# Changing an antibody Fv against a helix-turn-helix protein

The target was a helix-turn-helix protein from Actinomycetes, or possibly one domain of it. Its binding site spanned helices and loops, with hydrophobic and charged side chains close together.

Target sequence: MVRNALPARLWSHQEAAEFLGLTPATLHQINYRGTGPRSYKVGRLRKYDPADIAAWLNQRASQPSAA

Starting Fv: VH: QVQLQQSGAELARPGASVKLSCKATGYTSTRYLIQWVKQRPGQGMEWIGAIVPEEDVSRYTQKFKGKATLTADKSSSTAFMQLRSLASEDSAVYYCARKDMDESAPGSLYWGQGTTLTVSS VL: QAVVTQESALTTSPGETVTLTCRSSTGAITDGYLVNWVQEKPDHLFTGLIGGTSNRNPGVPARFSGSLIGDKAALTITGAQTEDEAIYFCALTSNPHLVFGGGTKLTVL

Co-folded model of the target and the binder:
């Protein structure tokens, strides 16, 4: 395995929510519906790759947004 | 104390580009969000977008995609906003605002002093 | 796409309690939103007051508080001071971006 560490660190659920402008509860609901960004389980914690967050936003930006 | 120092006033011609800077100083967490806001005189405030310098990840309001480009230099703790294809409606005061992403101070914002951009023919 | 509405102007007196409100066209502002309040004084002097709906920024006087009242977000100034004369903006999250209200001009006479 030659890849440098994954992004310096994955984002916590709180950090992902902050970047997205959502509460942690709202991001949890989005994940529950199966429409959230790719995430990873690290133990009990859900973690996010910032690149996957950005990709998820780009996908949403190509569609009419809902409130 | 977190402090934001923005670059000085800019005068530009239509069609040109400018690059505004926002330097963060003070003791704080290593992960933070720099947001950019536009205010024209007598008008409300428009949110342009945000960048997380640590990971170089950004997002924009649709209106500003193609107009604004957010970048950052982690080593100098400086965020940048480039505005291209300048027109008279780009004349405004531009603010940066820092939001720490750590849980100890959720929602706190620290504002820069603003940079005035004047686009004149 | 949300439209955020604030009172255009309010007048109060020193020592009075005044409440500024922020309403979304898309429905009630619940605790699923992040609400920010920002004060603008002359010469574009911006001060962040409240983030996360109710969290006062460090150094902001205790007379400023943020809350949800009914279906609106609110900024309450308990015991207004003459130096509180300013324009106050609220901003709401509207995935994927923030939307600002038009601002409330507060006059303290």
């Amino acid at each position: 395995m030659v890849r440098n560490a994954l992004p310096a660190r994955l984002w916590s659920h709180q950090e992902a929510a902050e970047f997205l402008g959502l509460t942690p509860a709202t991001l949890h609901q989005i994940n529950y519906r199966g429409t959230g960004p790719r995430s990873y389980k690290v133990g009990r914690l859900r973690k996010y790759d910032p690149a996957d967050i950005a990709a998820w936003l780009n996908q949403r930006a190509s569609q009419p947004s809902a409130a | 104390q977190v402090q934001l120092q923005q670059s000085g006033a800019e005068l530009a011609r239509p069609g040109a580009s400018v690059k505004l800077s926002c330097k963060a100083t003070g003791y704080t967490s290593t992960r933070y969000l720099i947001q950019w806001v536009k205010q024209r005189p007598g008008q409300g405030m428009e949110w342009i977008g945000a960048i997380v310098p640590e990971e170089d990840v950004s997002r924009y309001t649709q209106k500003f995609k193609g107009k604004a480009t957010l970048t950052a230099d982690k080593s100098s703790s400086t965020a940048f906003m480039q505005l291209r294809s300048l027109a008279s409606e780009d004349s405004a005061v531009y603010y940066c605002a820092r939001k720490d992403m750590d849980e100890s101070a959720p929602g706190s914002l620290y504002w820069g002093q603003g940079t005035t951009l004047t686009v004149s023919s | 796409q949300a439209v955020v509405t604030q009172e255009s102007a309010l007048t109060t007196s020193p020592g009075e309690t005044v409440t500024l409100t922020c309403r979304s066209s898309t429905g009630a502002i619940t605790d699923g939103y992040l609400v920010n309040w920002v004060q603008e004084k002359p010469d574009h002097l911006f001060t962040g007051l409240i983030g996360g709906t109710s969290n006062r920024n460090p150094g902001v006087p205790a007379r400023f508080s943020g809350s949800l009242i009914g279906d609106k977000a609110a900024l309450t100034i308990t015991g207004a001071q003459t130096e509180d004369e300013a324009i106050y903006f609220c901003a709401l999250t509207s995935n994927p971006h923030l939307v600002f209200g038009g601002g409330t001009k507060l006059t303290v006479l």

All structures and binding outcomes here were computed, and none was measured. The prefixes H: and L: mark the binder's heavy and light chains, and target residues have no prefix. Numbering is sequential along each chain. Each mutant was made from, and compared with, the best design so far, called the baseline.

## Mutant 1

H: arginine 31 was changed to glutamine and H: serine 58 to arginine. In CDR-H1, H:Arg31 had formed a salt bridge with Glu15 and lain against Trp11 and the like-charged Arg9. In CDR-H2, H:Ser58 had grazed Phe19.

Predicted affinity decreased relative to the baseline. No reliable complex emerged, so loss of the salt bridge was only a possible cause.

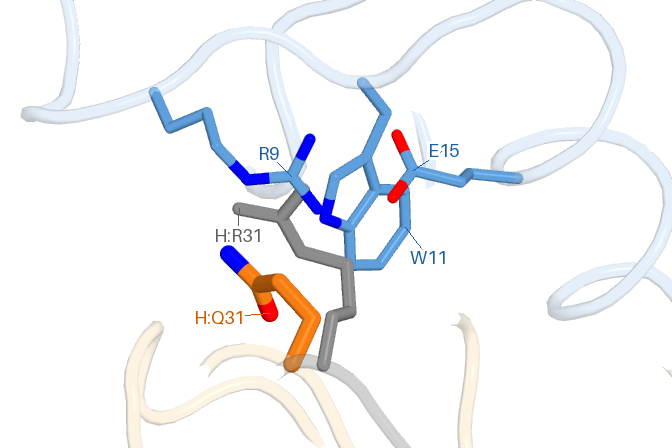
H: arginine 31 to glutamine, with the old side chain gray, the new one orange, and target Arg9, Trp11 and Glu15 blue. Dashes in these pictures mark polar contacts in a single prediction; the text follows the consensus of the predictions, so the two can differ.

## Mutant 2

H: arginine 31, the partner of Glu15, was changed to glycine, and H: serine 58, near Phe19, to aspartate.

The result was a probable large impairment, with no dependable placement on the target. Removing a positive charge and adding a negative one may have suited the site's glutamates poorly.

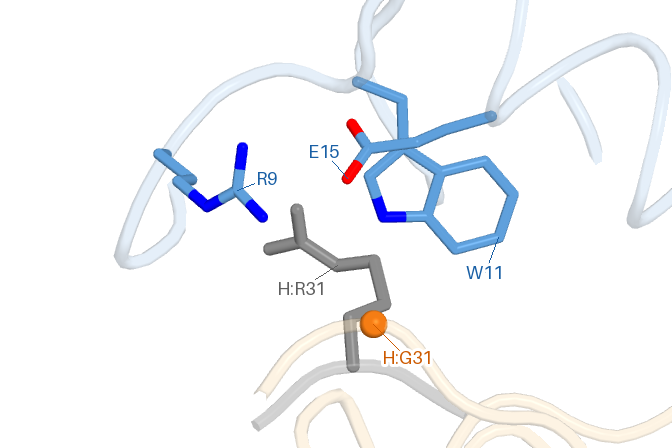
H: arginine 31 to glycine, with target Arg9, Trp11 and Glu15.

## Mutant 3

H: arginine 31 to glutamine was combined with H: arginine 59 to glutamine and L: threonine 93 to serine. H:Arg59 had hydrogen-bonded to the Phe19 backbone and rested against Phe19, Leu20 and Leu57. L:Thr93 had bonded to the Gly21 backbone.

These changes were predicted to hurt binding greatly. The new contacts were uncertain, but disturbing three loops together probably removed too much support.

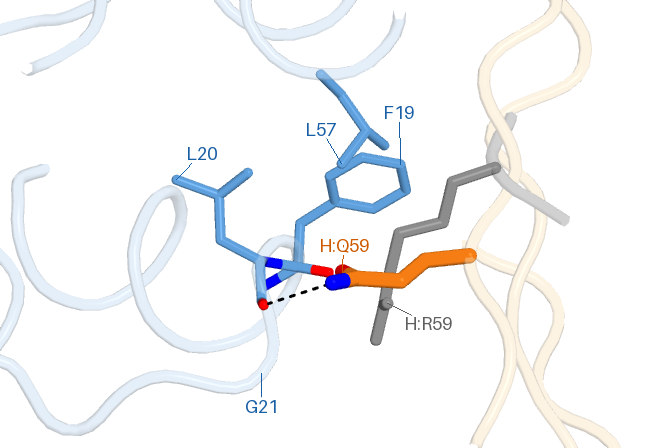
H: arginine 59 to glutamine, with target Phe19, Leu20, Gly21 and Leu57.

## Mutant 4

L: proline 96, a CDR-L3 residue in marginal contact with Leu57, was changed to glutamate.

So changed, the Fv was expected to bind more strongly, and it became the baseline. The backbones of L:Glu96 and Gly21 formed a hydrogen bond, and H:Arg59 gained one to the Leu20 backbone. Proline restricts the main chain and lacks an amide hydrogen, so its removal plausibly allowed the loops to pair.

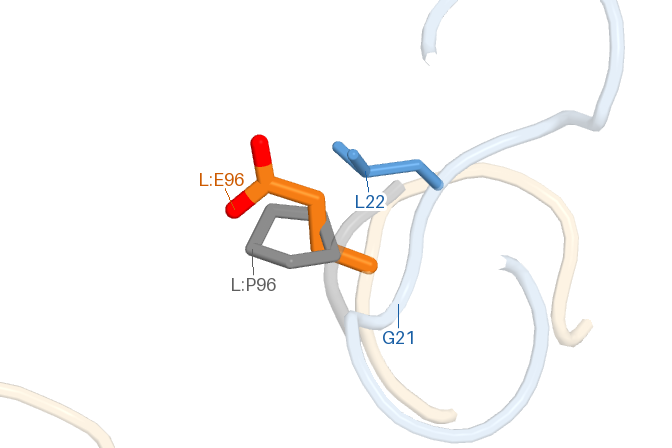
L: proline 96 to glutamate, with target Gly21 and Leu22.

## Mutant 5

H: valine 52 and L: asparagine 95 were both changed to isoleucine. The valine had sat against Trp11 and Phe19, while the asparagine had scarcely reached Gly21.

Much weaker binding was predicted, and the complex could not be modelled reliably. The larger side chain may have crowded the aromatic rings, although either change could have been responsible.

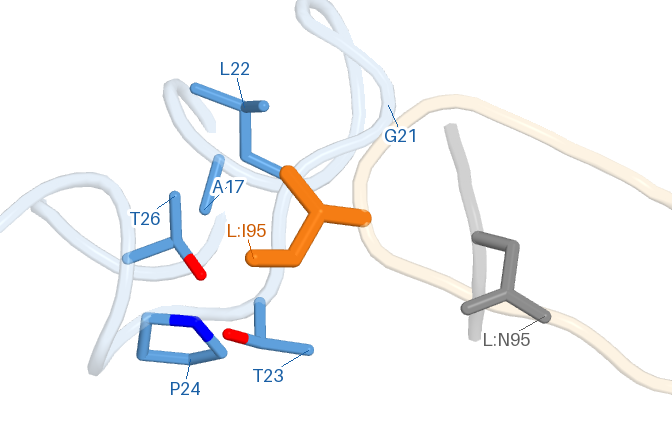
L: asparagine 95 to isoleucine, with target residues including Gly21, Leu22 and Thr23.

## Mutant 6

L: glycine 32, which had no consistent contact from CDR-L1, was changed to aspartate.

This made little difference to predicted binding and was not kept. L:Asp32 hydrogen-bonded to Thr23 and Thr26, and H:Arg31 left Arg9 for the Ala8 backbone, while H:Arg59 lost its bond to Leu20. Gains and losses may have cancelled.

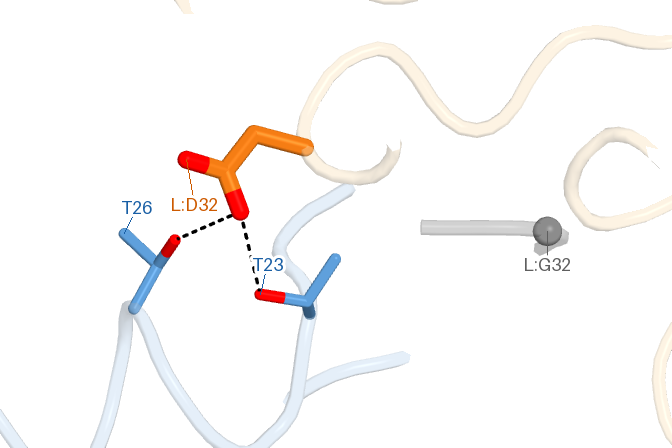
L: glycine 32 to aspartate, with target Thr23 and Thr26.

## Mutant 7

The changes were H: leucine 33 to phenylalanine, H: glutamate 55 to aspartate and L: histidine 97 to asparagine. The leucine had skimmed Glu18 and Phe19, the glutamate had lain against Trp11 and Pro50, and the histidine had brushed Gly21.

Computed affinity increased, and all three entered the baseline. H:Phe33 packed against Glu18 and Phe19, H:Asp55 added a hydrogen bond to Trp11, and L:Asn97 made no lasting contact. Nearby, H:Val57 reached Ala54. A closer fit around the target's aromatic residues seemed likely, but no single change could be credited.

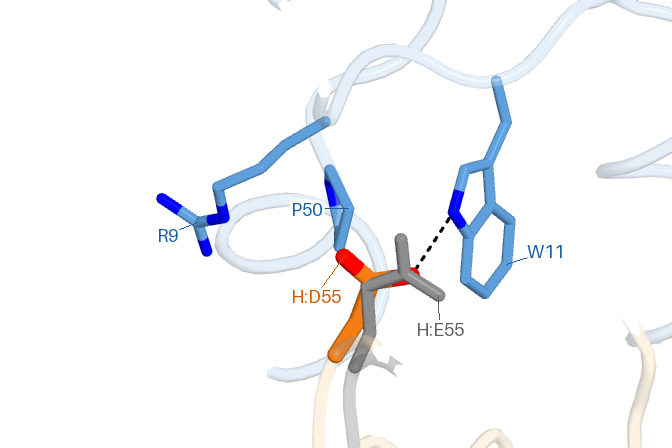
H: glutamate 55 to aspartate, with target Arg9, Trp11 and Pro50.

## Mutant 8

H: aspartate 102, in CDR-H3 at the fringe of Ser12, Gln14 and Glu15, was changed to serine.

The prediction was a probable wash, and the baseline stood. Serine remained just as peripheral, which may explain the tolerance, although the H:Glu103 backbone lost its hydrogen bond to Ser12.

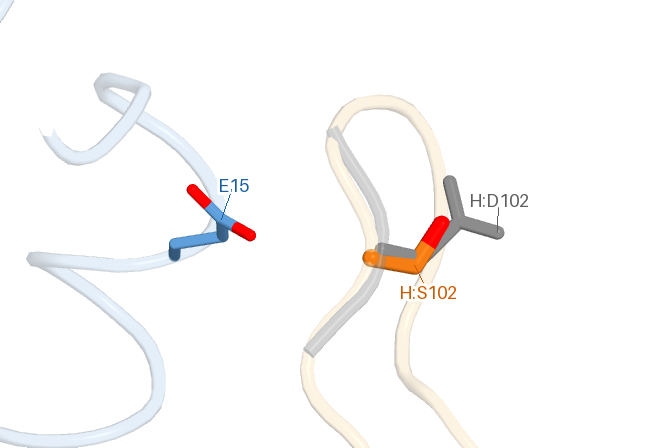
H: aspartate 102 to serine, with target Glu15.

## Mutant 9

H: aspartate 55, which had hydrogen-bonded to Trp11 and touched Pro50, was changed to leucine.

The change hurt modelled binding severely. Leucine met Pro50 and Ala51, the Fv shifted, and H:Val57 lost Trp11, Phe19 and Pro50. Leucine cannot accept a hydrogen bond from the indole ring, suggesting that aspartate had helped hold CDR-H2 in place.

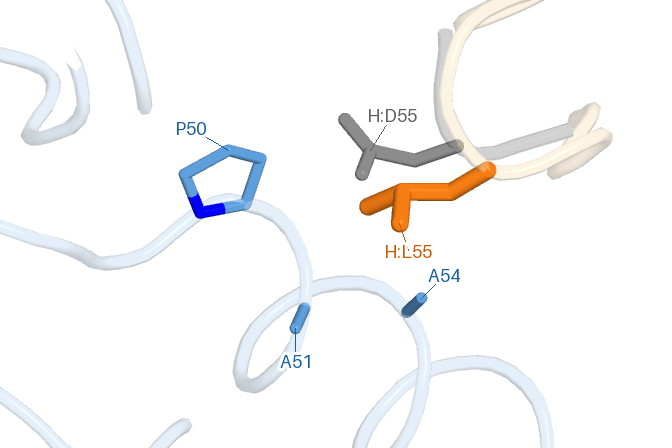
H: aspartate 55 to leucine, with target Pro50, Ala51 and Ala54.

## Mutant 10

H: aspartate 56 was changed to glycine and L: aspartate 31 to threonine. The former had made no regular contact, and the latter had only brushed Thr23.

This Fv was expected to bind about as strongly and was set aside. Neither replacement engaged the target further, so these acids appeared dispensable.

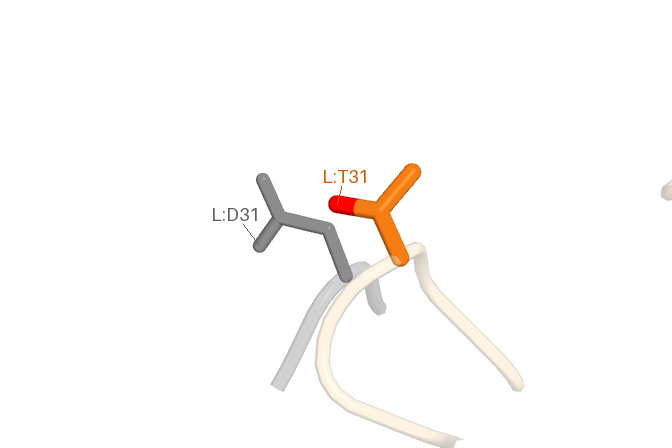
L: aspartate 31 to threonine, with no target residue near enough to draw.

## Mutant 11

This mutant combined H: valine 57 to tryptophan, L: glycine 32 to asparagine and L: leucine 34 to arginine. The valine had nestled among Trp11, Phe19, Pro50 and Ala54. The glycine had grazed Thr23 and Thr26, and the leucine had covered Leu22 and Thr23.

Predicted binding was far weaker than the baseline's, and no convincing arrangement was found. Tryptophan may have overfilled the valine's niche, or arginine may have spoiled the leucine's packing.

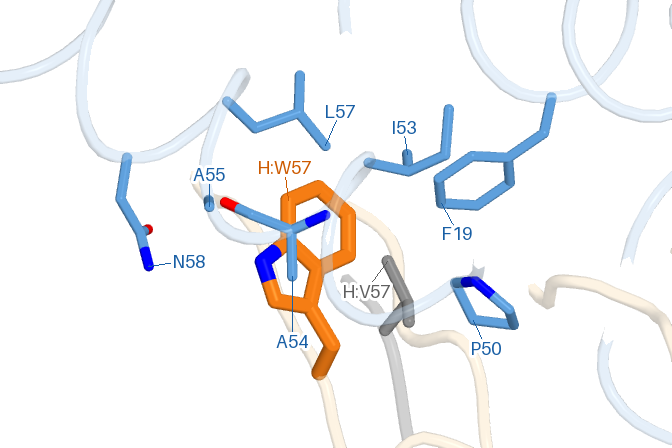
H: valine 57 to tryptophan, with target residues including Phe19, Pro50 and Ala54.

## Mutant 12

The changes were H: aspartate 55 to phenylalanine, H: arginine 59 to isoleucine and H: methionine 101 to arginine. The first two had bonded to Trp11 and the Phe19 backbone, respectively, and the methionine had lain along Trp11 and Glu15.

Together they greatly harmed computed binding and left the geometry unresolved. Neither phenylalanine nor isoleucine could supply the former side-chain hydrogen bonds, which probably contributed.

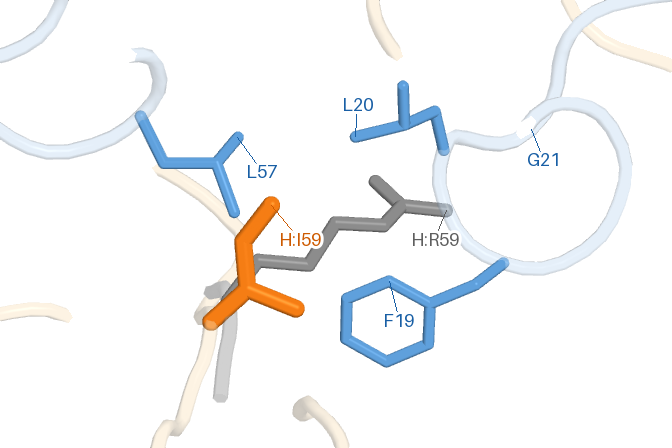
H: arginine 59 to isoleucine, with target Phe19, Leu20, Gly21 and Leu57.

## Mutant 13

H: aspartate 55, the partner of Trp11, was changed to proline, and the peripheral H: aspartate 102 to glutamate. L: leucine 34, against Leu22 and Thr23, was changed to tyrosine.

Predicted affinity decreased sharply. In a shifted complex, L:Tyr34 hydrogen-bonded to Gln14 and H:Glu102 made a backbone hydrogen bond with Glu15, but H:Pro55 kept only Pro50, and H:Val57 left Trp11 and Pro50. The new bonds apparently could not offset the disrupted CDR-H2 packing.

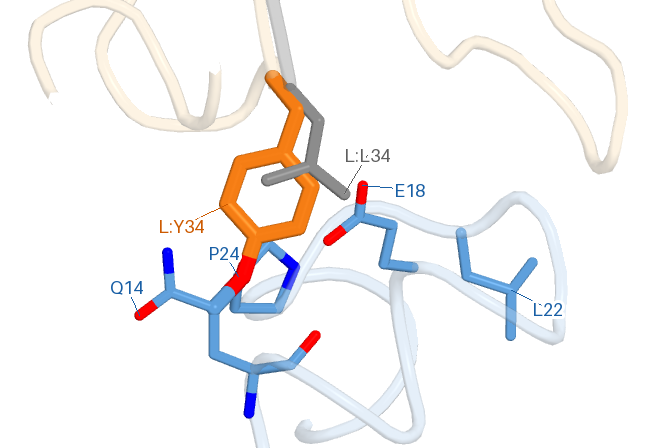
L: leucine 34 to tyrosine, with target Gln14, Glu18, Leu22 and Pro24.

## Mutant 14

H: arginine 31 and H: phenylalanine 33 were changed to valine, and L: asparagine 95 to aspartate. The arginine had engaged Glu15 and Trp11, the phenylalanine Glu18 and Phe19, and the asparagine nothing consistently.

The calculation indicated a probable severe impairment. The Fv moved, with H:Val31 against Arg9, H:Val33 hardly reaching Phe19 and L:Asp95 unengaged. Loss of the salt bridge and aromatic packing was a plausible cause.

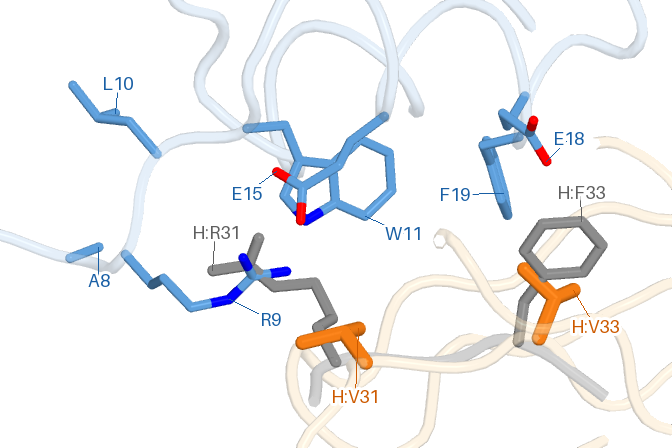
H: arginine 31 and H: phenylalanine 33 to valine, with target residues including Arg9, Trp11, Glu15, Glu18 and Phe19.

## Mutant 15

H: aspartate 102 to serine was paired with H: proline 106 to isoleucine. Both old residues had made only glancing contacts, the aspartate with Ser12, Gln14 and Glu15, and the proline with Gln14 and Glu18.

The pair helped predicted binding and was carried forward. Both replacements stayed peripheral, while L:Glu96 gained packing against Leu22. Since serine alone had been neutral, isoleucine was implicated, by itself or with serine. The local contacts did not explain the gain.

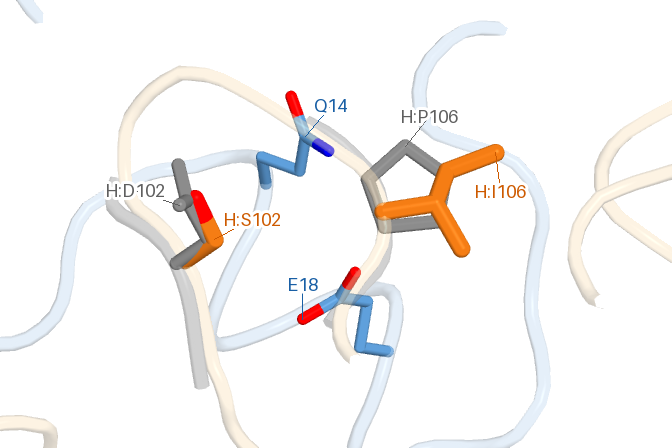
H: aspartate 102 to serine and H: proline 106 to isoleucine, with target Gln14 and Glu18.

## Mutant 16

H: serine 58, at the edge of Phe19 and Leu57, was changed to threonine. L: serine 94, without a stable contact, was changed to histidine.

With these changes, the Fv was expected to bind far less strongly and could not be placed with confidence. The sparse original contacts offered no explanation.

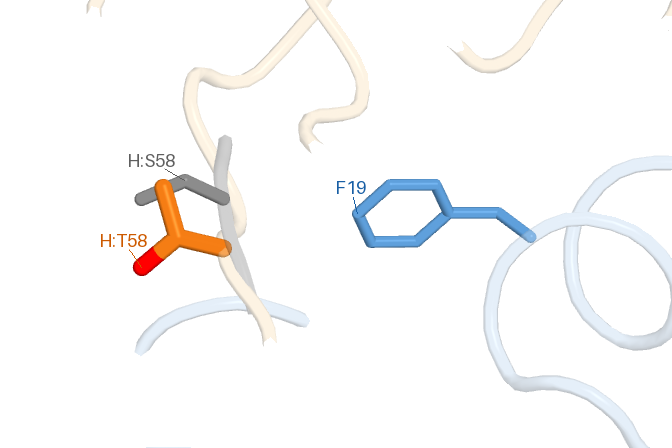
H: serine 58 to threonine, with target Phe19.

## Mutant 17

The changes were H: aspartate 55 to glutamine, H: valine 57 to alanine and L: aspartate 31 to serine. The heavy-chain pair had covered the patch around Trp11 and Pro50, while L:Asp31 had grazed Thr23.

Much weaker binding than the baseline's was predicted. The Fv shifted, leaving H:Gln55 against Pro50 and Ala51, H:Ala57 against only Ala54, and L:Ser31 disengaged. Losing the hold on Trp11 again seemed a likely cause.

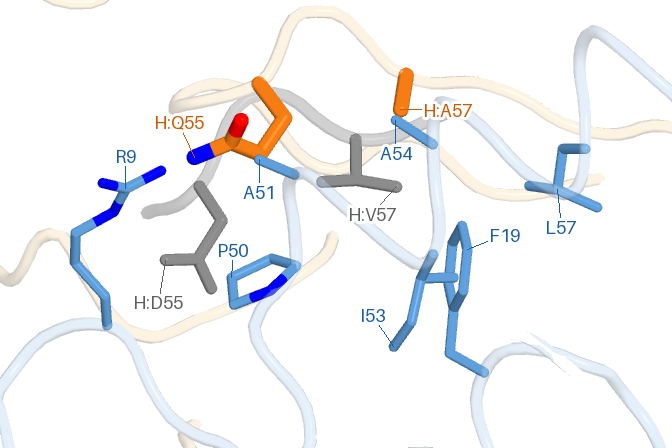
H: valine 57 to alanine and H: aspartate 55 to glutamine, with target residues including Phe19, Pro50, Ala51 and Ala54.

## The resulting design

Mutant 15 was the best overall, with a confidently modelled interface and far better predicted binding than the start. It carried H:Phe33, H:Asp55, H:Ser102, H:Ile106, L:Glu96 and L:Asn97.

Final Fv: VH: QVQLQQSGAELARPGASVKLSCKATGYTSTRYFIQWVKQRPGQGMEWIGAIVPEDDVSRYTQKFKGKATLTADKSSSTAFMQLRSLASEDSAVYYCARKDMSESAIGSLYWGQGTTLTVSS VL: QAVVTQESALTTSPGETVTLTCRSSTGAITDGYLVNWVQEKPDHLFTGLIGGTSNRNPGVPARFSGSLIGDKAALTITGAQTEDEAIYFCALTSNENLVFGGGTKLTVL

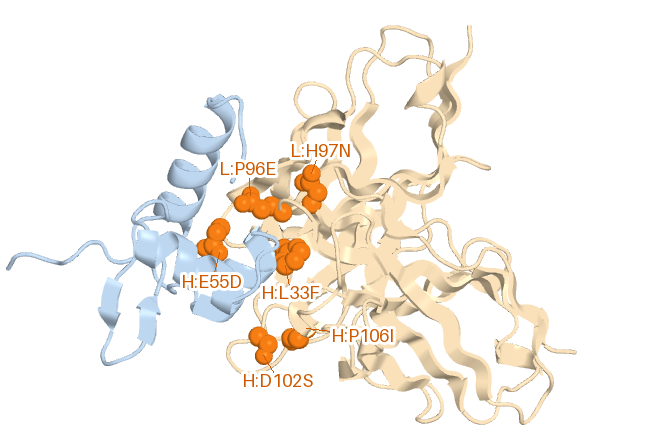
The final complex, with the target pale blue, the binder pale orange and side chains differing from the start as orange spheres.

The predictions favored close packing around target Trp11 and Phe19, using compact H:Val52 and H:Val57, aromatic H:Phe33 and flexible H:Met101. Polar anchors bordered this patch: the short acceptor H:Asp55 bonded to Trp11, H:Arg59 to the Phe19 backbone, and positive H:Arg31 paired with Glu15. Of these, only H:Asp55 was tested alone.

At the edges, the favored design paired H:Glu54 with Arg9 and set L:Thr93 and L:Leu34 against Gly21 and Thr23. Glutamate was preferred to proline at L:96, where it ultimately touched Leu22 and formed a salt bridge with Arg60.

The predictions disfavored replacing H:Asp55, as well as combinations that removed either anchoring arginine or resized either valine. Extra peripheral hydrogen bonds brought no clear benefit, and they did not rescue a design that had lost its fit around Trp11.